# Reading a binder interface around R140

R140 is the residue to notice first on this target: a long, positively charged side chain on a strand that continues through I141, L142, H143 and T144. Greasy I109 and L142 lie close by, K24, K114, K135 and K145 add positive charge, and a helix supplies E45, N48 and L49. The target is a cytidyltransferase-like domain-containing protein from a Legionellales bacterium, and the sequence shown may be one domain of it. The binder is a 75-residue miniprotein. Structures and outcomes alike are computed from modelled interfaces, not measured. Each mutant is compared with the incumbent, the best design so far.

Target sequence: MTKKIHSIENLKKIIEKHKANKKKIVLCHGVFDLLHIGHIRHFNEAKNLGDILIVTVTPDQYVNKGPNRPVFPLATRMESLAALKAIDYVAGNNLNSATKLIKTLKPNIYCKGKDYKNYDKDFTGEIKKEALAVKSIGGRILHTKTELFSSSKIINETNLNLSNEQKTL

Starting binder, the first incumbent: SRKKEEFKKIIKEGIKEAKKEGYEKVRFKVELKDDKTFVDALFSVLEPNEEDILAWLEDGNMIFELDPEKNKLKN

Backbone model:
Amino acid sequence: MTKKIHSIENLKKIIEKHKANKKKIVLCHGVFDLLHIGHIRHFNEAKNLGDILIVTVTPDQYVNKGPNRPVFPLATRMESLAALKAIDYVAGNNLNSATKLIKTLKPNIYCKGKDYKNYDKDFTGEIKKEALAVKSIGGRILHTKTELFSSSKIINETNLNLSNEQKTL
Amino acid sequence: SRKKEEFKKIIKEGIKEAKKEGYEKVRFKVELKDDKTFVDALFSVLEPNEEDILAWLEDGNMIFELDPEKNKLKN
Repeated sequence: MTKKIHSIENLKKIIEKHKANKKKIVLCHGVFDLLHIGHIRHFNEAKNLGDILIVTVTPDQYVNKGPNRPVFPLATRMESLAALKAIDYVAGNNLNSATKLIKTLKPNIYCKGKDYKNYDKDFTGEIKKEALAVKSIGGRILHTKTELFSSSKIINETNLNLSNEQKTL
Repeated sequence: SRKKEEFKKIIKEGIKEAKKEGYEKVRFKVELKDDKTFVDALFSVLEPNEEDILAWLEDGNMIFELDPEKNKLKN
């Protein structure tokens, strides 16, 4: 087990110490079973939003993706994540609830990916529940943009010095 | 900090201009050395729980994109 892997309880204490030192905490949560370049970009982008990147992982028994899933057991998934430079801490989410996780860890930023249109479909209301949980603790939500292979062309005009240019579609 | 106050002004002006012109999105391009200061400035001027903010890396810079109508300035 690497130095980055902790229980939720220990991680709560670590976060409190970092926040006392004015560090900004970013939280990402997911299954993260079969890591690919989209995940790597997501974590690098999330790390740039704050000082400390924490990634929590859904335990095997709570993954509802059918037989032979997840492909990798929790410990293996956490070890793979811990090898990534952008990620400072990793924990299994034994709380079986993203909302409980958010309220327990109290990140400054809860960061989700926008890959595969997960934000466009909220079949169970989980995205709304997560947003309410983040609001309840005074945190903020940001989404990272995933790589889209066949995404439509977007004409964007961005200038140095943060000009007021923008685009519409 | 002085940099943070500069970013606050740029963000407020950018959002107000985008609303005036009827643009659907506004983008800010931020050097990596300034990305955390920019994030602090951004959230200091916006009402909480801004659901339409995207952030990504592009050519060594952080890009922040938001909907000026859905992300309300404080006050």

## From the K24 corner to the R140 strand

Q: Claim: the K25V, D40M mutant and the incumbent bind the target about equally. True or false?

A: False; the mutant is predicted to bind far worse. D40, on the binder's helix 2, forms a salt bridge with target K24, while K25, in a loop, has no steady contact. After the changes, the model finds no dependable pose. Uncharged M40 cannot pair with a lysine, a plausible part of the loss. The incumbent stays.

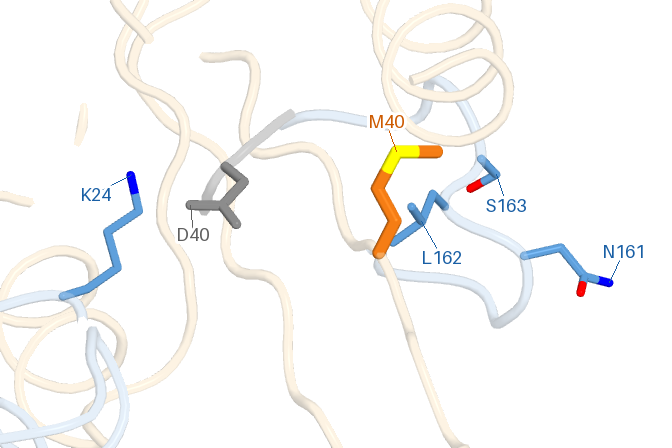
D40M laid onto the earlier design's pose, old side chain gray, new one orange, and target residues K24, N161, L162 and S163 blue. These views use one predicted model apiece and draw its polar contacts as dashes; the text follows the consensus of the predictions, so the two can differ.

Q: Would the E51M, M62L mutant bind the target weaker than the incumbent, or stronger?

A: Much weaker, by prediction. M62, on strand 3, packs against target N48, and E51, in a loop, only brushes H143. The mutant's docking is too uncertain to read new contacts. M62L trades one greasy side chain for another, so the contacts don't explain so large a loss. Neither change is kept.

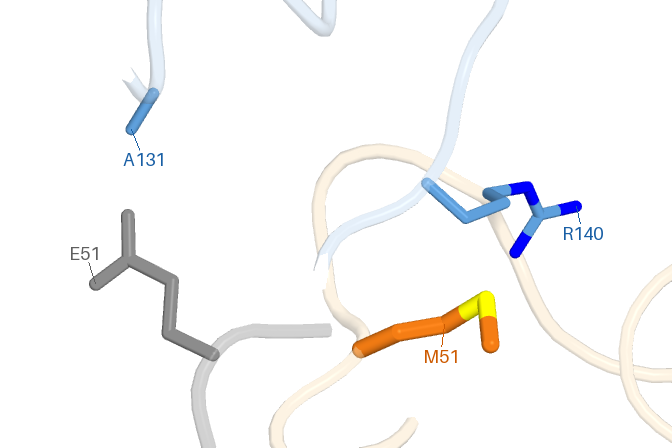
E51M laid onto the earlier design's pose, with target residues A131 and R140.

Q: Would F28A with F43M tighten or loosen the grip on the target?

A: Loosen it, by a wide margin in the model. F43, on helix 2, lies against target I109, R140 and L142, and its backbone hydrogen-bonds to R140. F28, on strand 1, has no steady contact. The mutant has no trustworthy pose. M43 is still greasy but lacks the aromatic ring, which may matter here; F28A could share the blame. The incumbent stands.

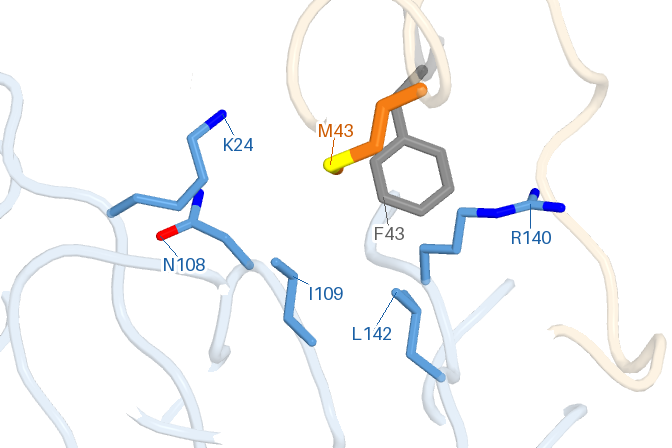
F43M beside target residues K24, N108, I109, R140 and L142.

## The binder's strands

Q: I'm worried F7M and I53V might wreck binding. Should I be?

A: Yes, binding is predicted to worsen greatly. I53, on strand 2, packs on target L142 and pairs backbone to backbone with H143; F7, on helix 1, touches nothing steadily. Afterwards the pose can't be trusted. V53 is slightly smaller and may cover L142 less well, but that seems a modest cause for a large loss, and F7M's share is unknown. The incumbent remains.

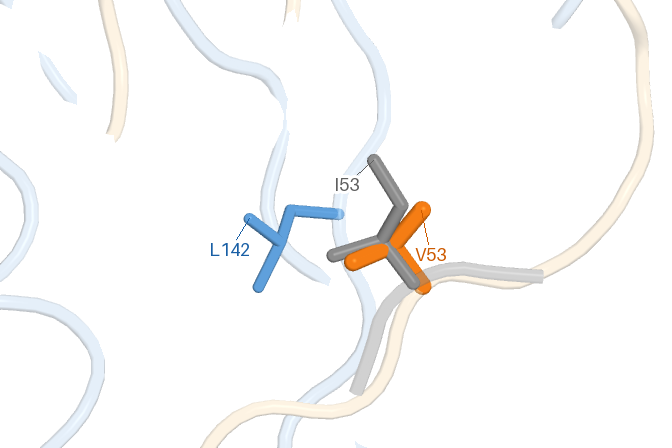
I53V beside target residue L142.

Q: Statement: K29Y plus F64L would impair recognition of the target. True?

A: True, recognition would be badly impaired, the model suggests. F64, on strand 3, packs on target L49, whereas K29, on strand 1, has no lasting contact. No reliable docking survives. L64 is greasy but not aromatic, so it may cover L49 less fully; the two changes aren't separated. Neither is adopted.

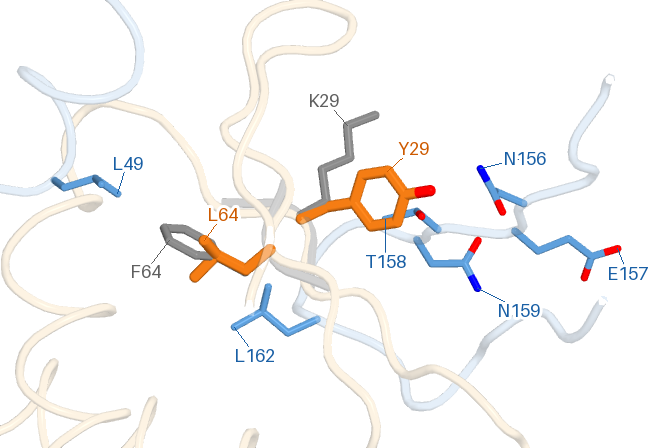
K29Y and F64L laid onto the earlier design's pose, with target residues L49, N156, E157, T158, N159 and L162.

Q: Claim: the I53L, W56E mutant and the incumbent bind about equally. True or false?

A: False; the mutant is expected to bind far worse. I53 covers target L142 and pairs with H143, and its strand 2 neighbour W56 packs on K145. The model loses its footing once both change. E56 is opposite in charge to K145, so charge alone wouldn't forecast trouble; losing the broad aromatic surface may count for more. The incumbent is unchanged.

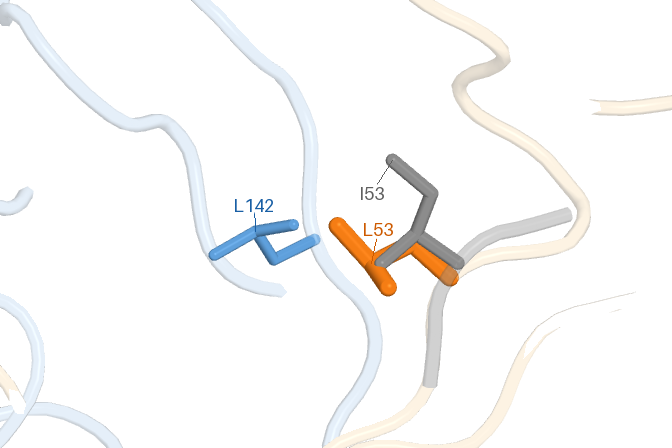
I53L beside target residue L142.

Q: Would the D35S, D52P, A55I mutant bind the target weaker than the incumbent, or stronger?

A: Stronger, most likely, so it becomes the new incumbent with all three changes. On strand 2, A55 offers only backbone pairing with target H143 and K145; I55 keeps that and packs on E45, L49 and T144. On helix 2, D35 packs on N48, while S35's side chain hydrogen-bonds to N48's backbone. In the loop, P52 now grazes H143. The pose shifts, costing L54 its packing on K114 and M62 its packing on N48. The larger greasy side chain at 55 probably helps, but the changes arrive together.

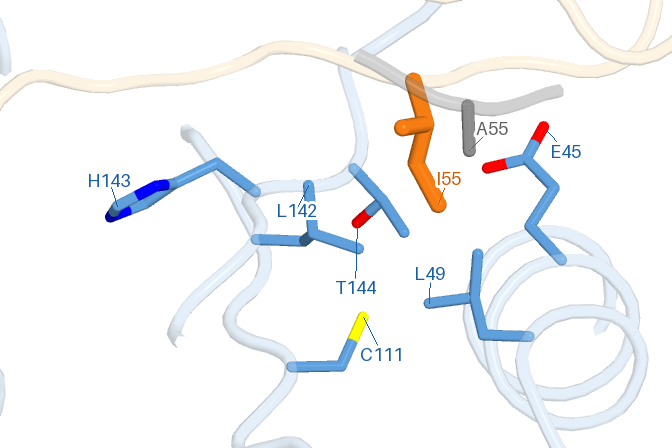
A55I beside target residues E45, L49, C111, L142, H143 and T144.

## The loops beside R140

Q: Would D40K with E50L tighten or loosen the grip on the target?

A: Loosen it, drastically, by prediction. In this incumbent D40 just grazes target K24, and E50, in a loop, packs on A131 and L132. The mutant gives no pose worth trusting. K40 would put positive charge near K24, a likely source of repulsion. Greasy L50 ought to suit A131 and L132, so its part is unclear. Both changes are dropped.

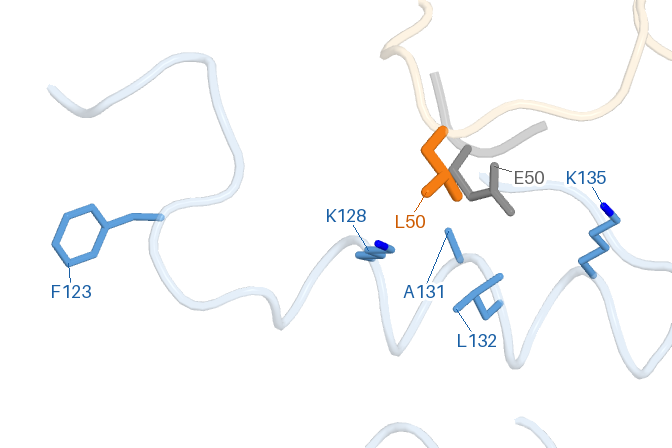
E50L beside target residues F123, K128, A131, L132 and K135.

Q: I'm worried E50A and I53L might wreck binding. Should I be?

A: No, they seem to leave predicted binding alone. L53 keeps the packing on target L142 and the backbone pairing with H143, probably because leucine matches isoleucine in size and greasiness. A50 barely reaches A131, where E50 packs on both A131 and L132. The pose shifts without a clear gain, so the incumbent keeps E50 and I53.

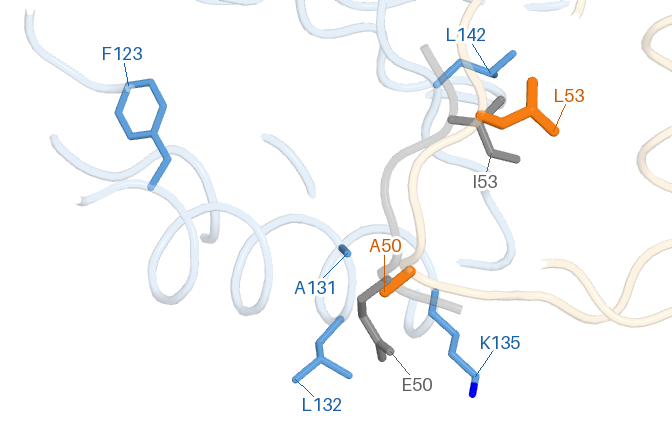
I53L and E50A beside target residues F123, A131, L132, K135 and L142.

Q: Statement: F43V, L46D and E47D together would impair recognition of the target. True?

A: True, recognition would be severely impaired in the model. F43 packs on target R140 and L142; its backbone and that of L46, in the next loop, both hydrogen-bond to R140, which E47 lightly touches. The mutant has no settled docking. V43 is smaller and has no ring, so it may leave L142 less covered, though three changes are entangled. The incumbent holds.

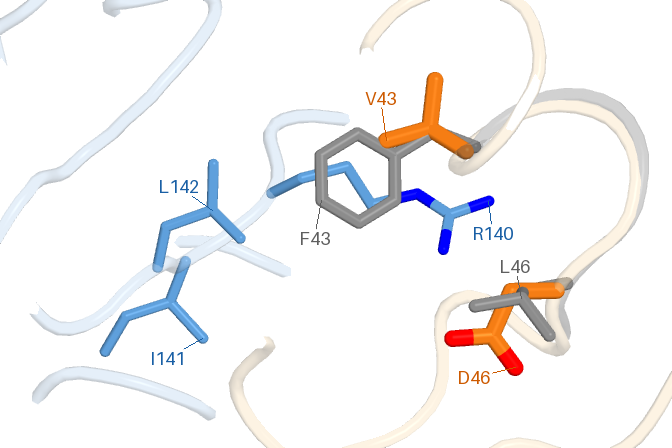
F43V and L46D laid onto the earlier design's pose, with target residues R140, I141 and L142.

Q: Claim: the R27N, L46I mutant and the incumbent bind about equally. True or false?

A: False; the mutant is predicted to bind better, and it becomes the incumbent. On strand 1, R27 sits near target K145, positive beside positive; N27 is uncharged and makes no steady contact. I46 keeps the backbone hydrogen bond to R140. The pose shifts and P52 now packs on H143. Relief from like charges is a likely help, but L46I isn't tested apart from it.

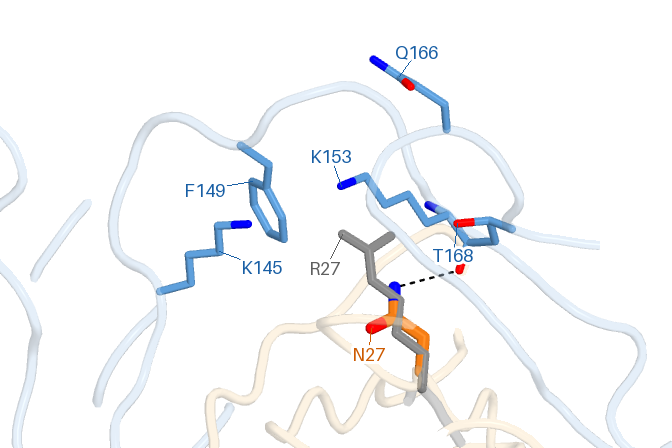
R27N beside target residues K145, F149, K153, Q166 and T168.

## Helix 2 and strand 2 together

Q: Would the V39A, I53N, W56E mutant bind the target weaker than the incumbent, or stronger?

A: Much weaker, most likely. V39, on helix 2, packs on target L49; I53 covers L142 and pairs with H143; W56 packs on K145 and F149. No confident docking is left to compare. All three changes give up greasy surface, which probably hurts, though their shares can't be divided. None is carried forward.

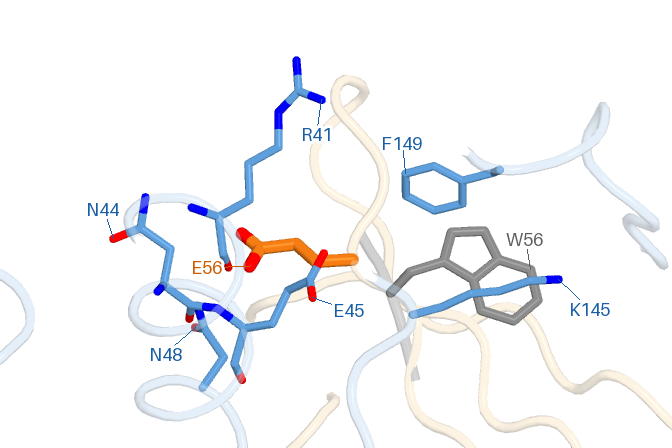
W56E laid onto the earlier design's pose, with target residues R41, N44, E45, N48, K145 and F149.

Q: Would N27S with F43Y tighten or loosen the grip on the target?

A: Loosen it, strongly, in the prediction. Y43 keeps its packing on target R140 and L142 and its backbone bond to R140, and its side chain gains a hydrogen bond to I141's backbone, but I109 is lost. S27 gains backbone pairing with N161, while F28 reaches L160, K36 reaches L49 and F64 reaches L142. In this shifted pose, S35 loses its bond to N48, V39 its packing on L49, and I46 its bond to R140. The added polar hydroxyl may suit this greasy spot poorly. The incumbent stays.

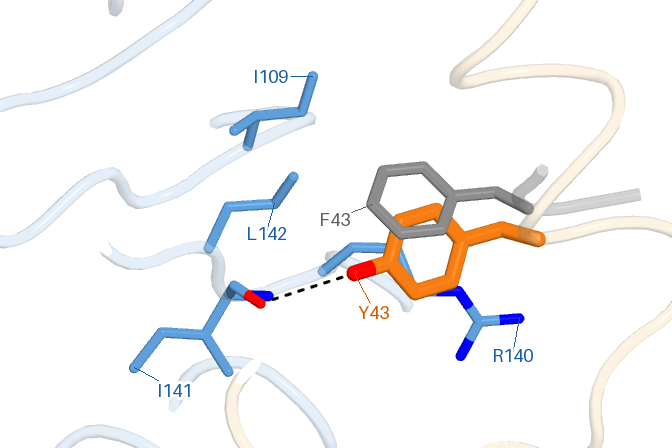
F43Y beside target residues I109, R140, I141 and L142.

Q: I'm worried Y23R and E50A might wreck binding. Should I be?

A: No, they should enhance it, by prediction, and this mutant is the new incumbent. Neither Y23 nor R23, in a loop, holds a steady contact. E50 packs on target A131; A50 touches nothing steadily. The pose shifts, but the contacts don't explain the improvement.

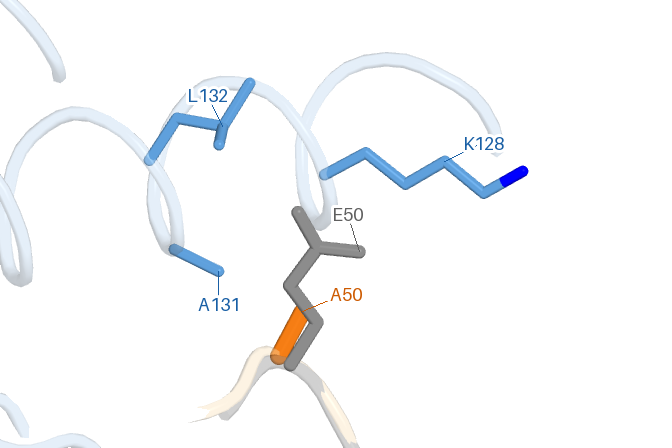
E50A beside target residues K128, A131 and L132.

Q: Statement: K16E, K25S and I53L would impair recognition of the target. True?

A: Not true; recognition is expected to stay steady. Position 16, on helix 1, and position 25, in a loop, lack steady target contacts before and after. L53 again packs on L142 and pairs with H143, as I53 does, probably because the two side chains are so alike. With no clear gain, the incumbent is retained.

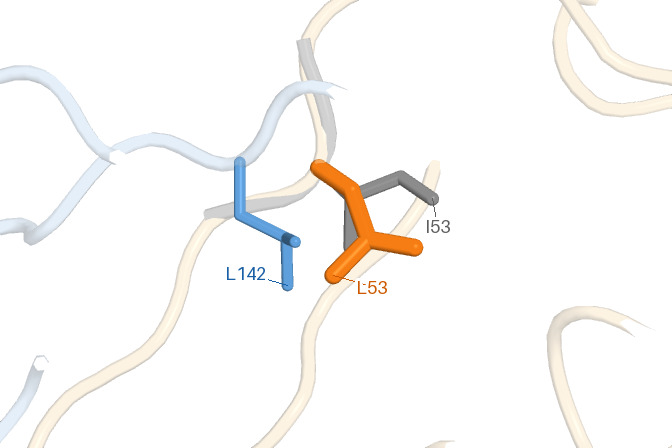
I53L beside target residue L142.

## The P48 loop and the N48 contact

Q: Claim: the E47H, P48L mutant and the incumbent bind about equally. True or false?

A: False; the mutant is predicted to bind worse. In the loop after helix 2, P48 and L48 both pack on target K135 and R140, but E47's light touch on R140 disappears with H47. F64 gains L142, while V39 loses L49, F43 loses I109 and I46 loses its backbone bond to R140. Removing E47's negative charge near R140 may contribute. The incumbent stays.

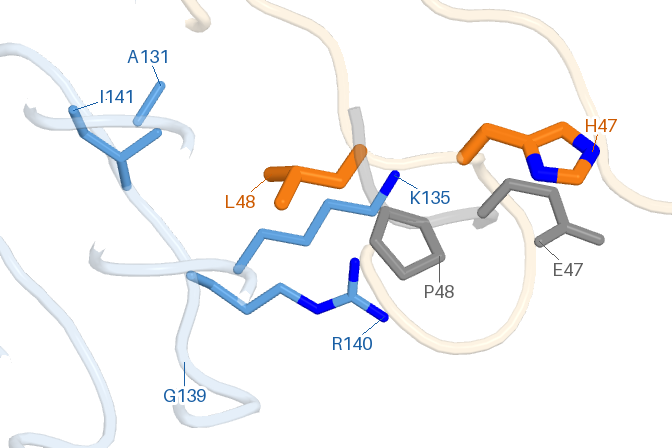
P48L and E47H beside target residues A131, K135, G139, R140 and I141.

Q: Would the S35A, F43M mutant bind the target weaker than the incumbent, or stronger?

A: Much weaker, by prediction. S35's side chain hydrogen-bonds to target N48's backbone; A35 has no polar group to do so and barely meets N48. M43 still packs on R140 but loses I109, L142 and the backbone bond. V39 gains I109, A50 gains A131 and I53 gains R140, while P48 loses R140 and K74 moves away from that like charge. The lost contacts probably outweigh the new ones. Neither change is kept.

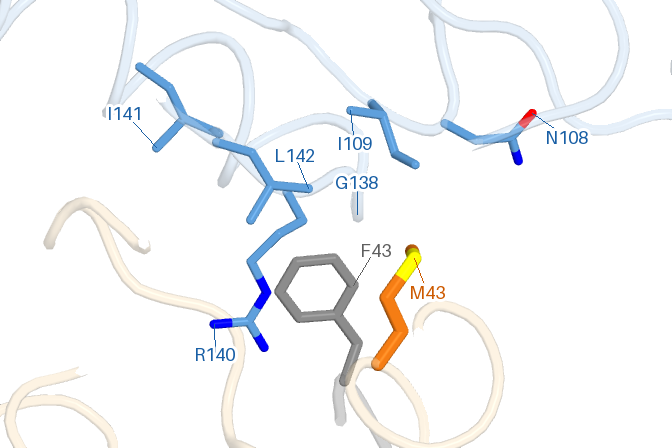
F43M beside target residues N108, I109, G138, R140, I141 and L142.

Q: Would S35H with M62A tighten or loosen the grip on the target?

A: Loosen it, heavily, the model suggests. S35 bonds to N48's backbone, and M62 now packs on target E45. The mutant yields no pose to rely on. H35 is much bulkier than serine and A62 much smaller than methionine, so either could spoil the fit. The incumbent is unchanged.

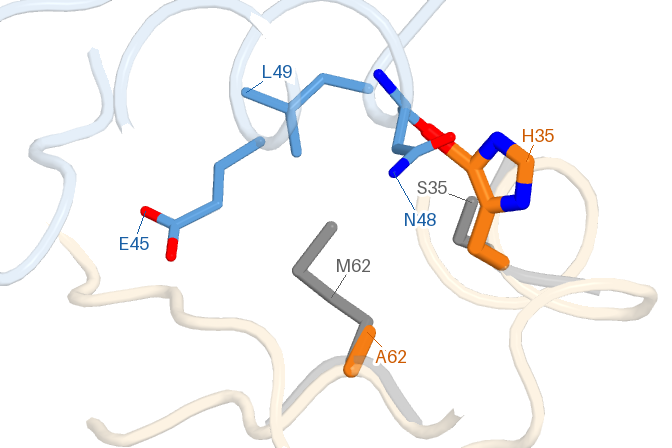
S35H and M62A beside target residues E45, N48 and L49.

## The whole interface

The overall best is the Y23R, E50A mutant, which also carries D35S, D52P, A55I, R27N and L46I. It is predicted to bind far better than the starting design.

Final binder: SRKKEEFKKIIKEGIKEAKKEGREKVNFKVELKDSKTFVDALFSVIEPNAEPILIWLEDGNMIFELDPEKNKLKN

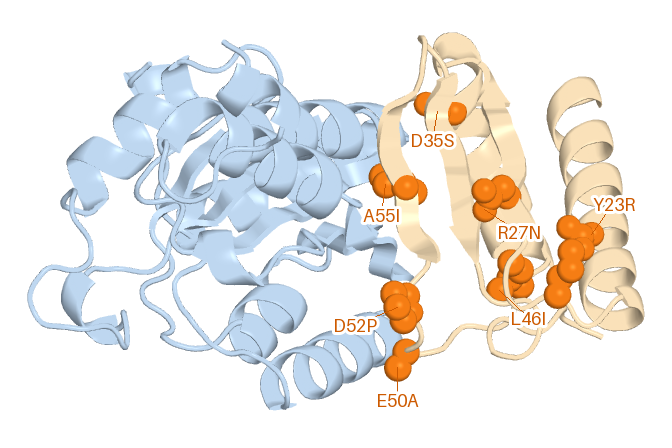
The whole final complex, target pale blue and binder pale orange, with the side chains that differ from the start as orange spheres.

## What this target wants from a binder

The predictions favor a greasy strand 2 against the target's H143 strand. Position 53 accepts I or L over L142; V and N appear only in losing mutants, alongside other changes. I55 covers E45, L49 and T144, and W56 covers K145, where E features in two heavy losses.

On helix 2, they favor F43 over I109, R140 and L142: M, V and Y all accompany large losses, though never alone. V39 suits L49, and S35, small and polar, suits N48's backbone. On strand 3, F64 and M62 are best left alone, with the same doubt about their partners.

In the loops, I46 and P48 serve R140, and A50 does well without a steady contact. Avoid adding positive charge near K24 or K145, and avoid trading greasy or aromatic surface for small or polar side chains at the positions that carry the interface.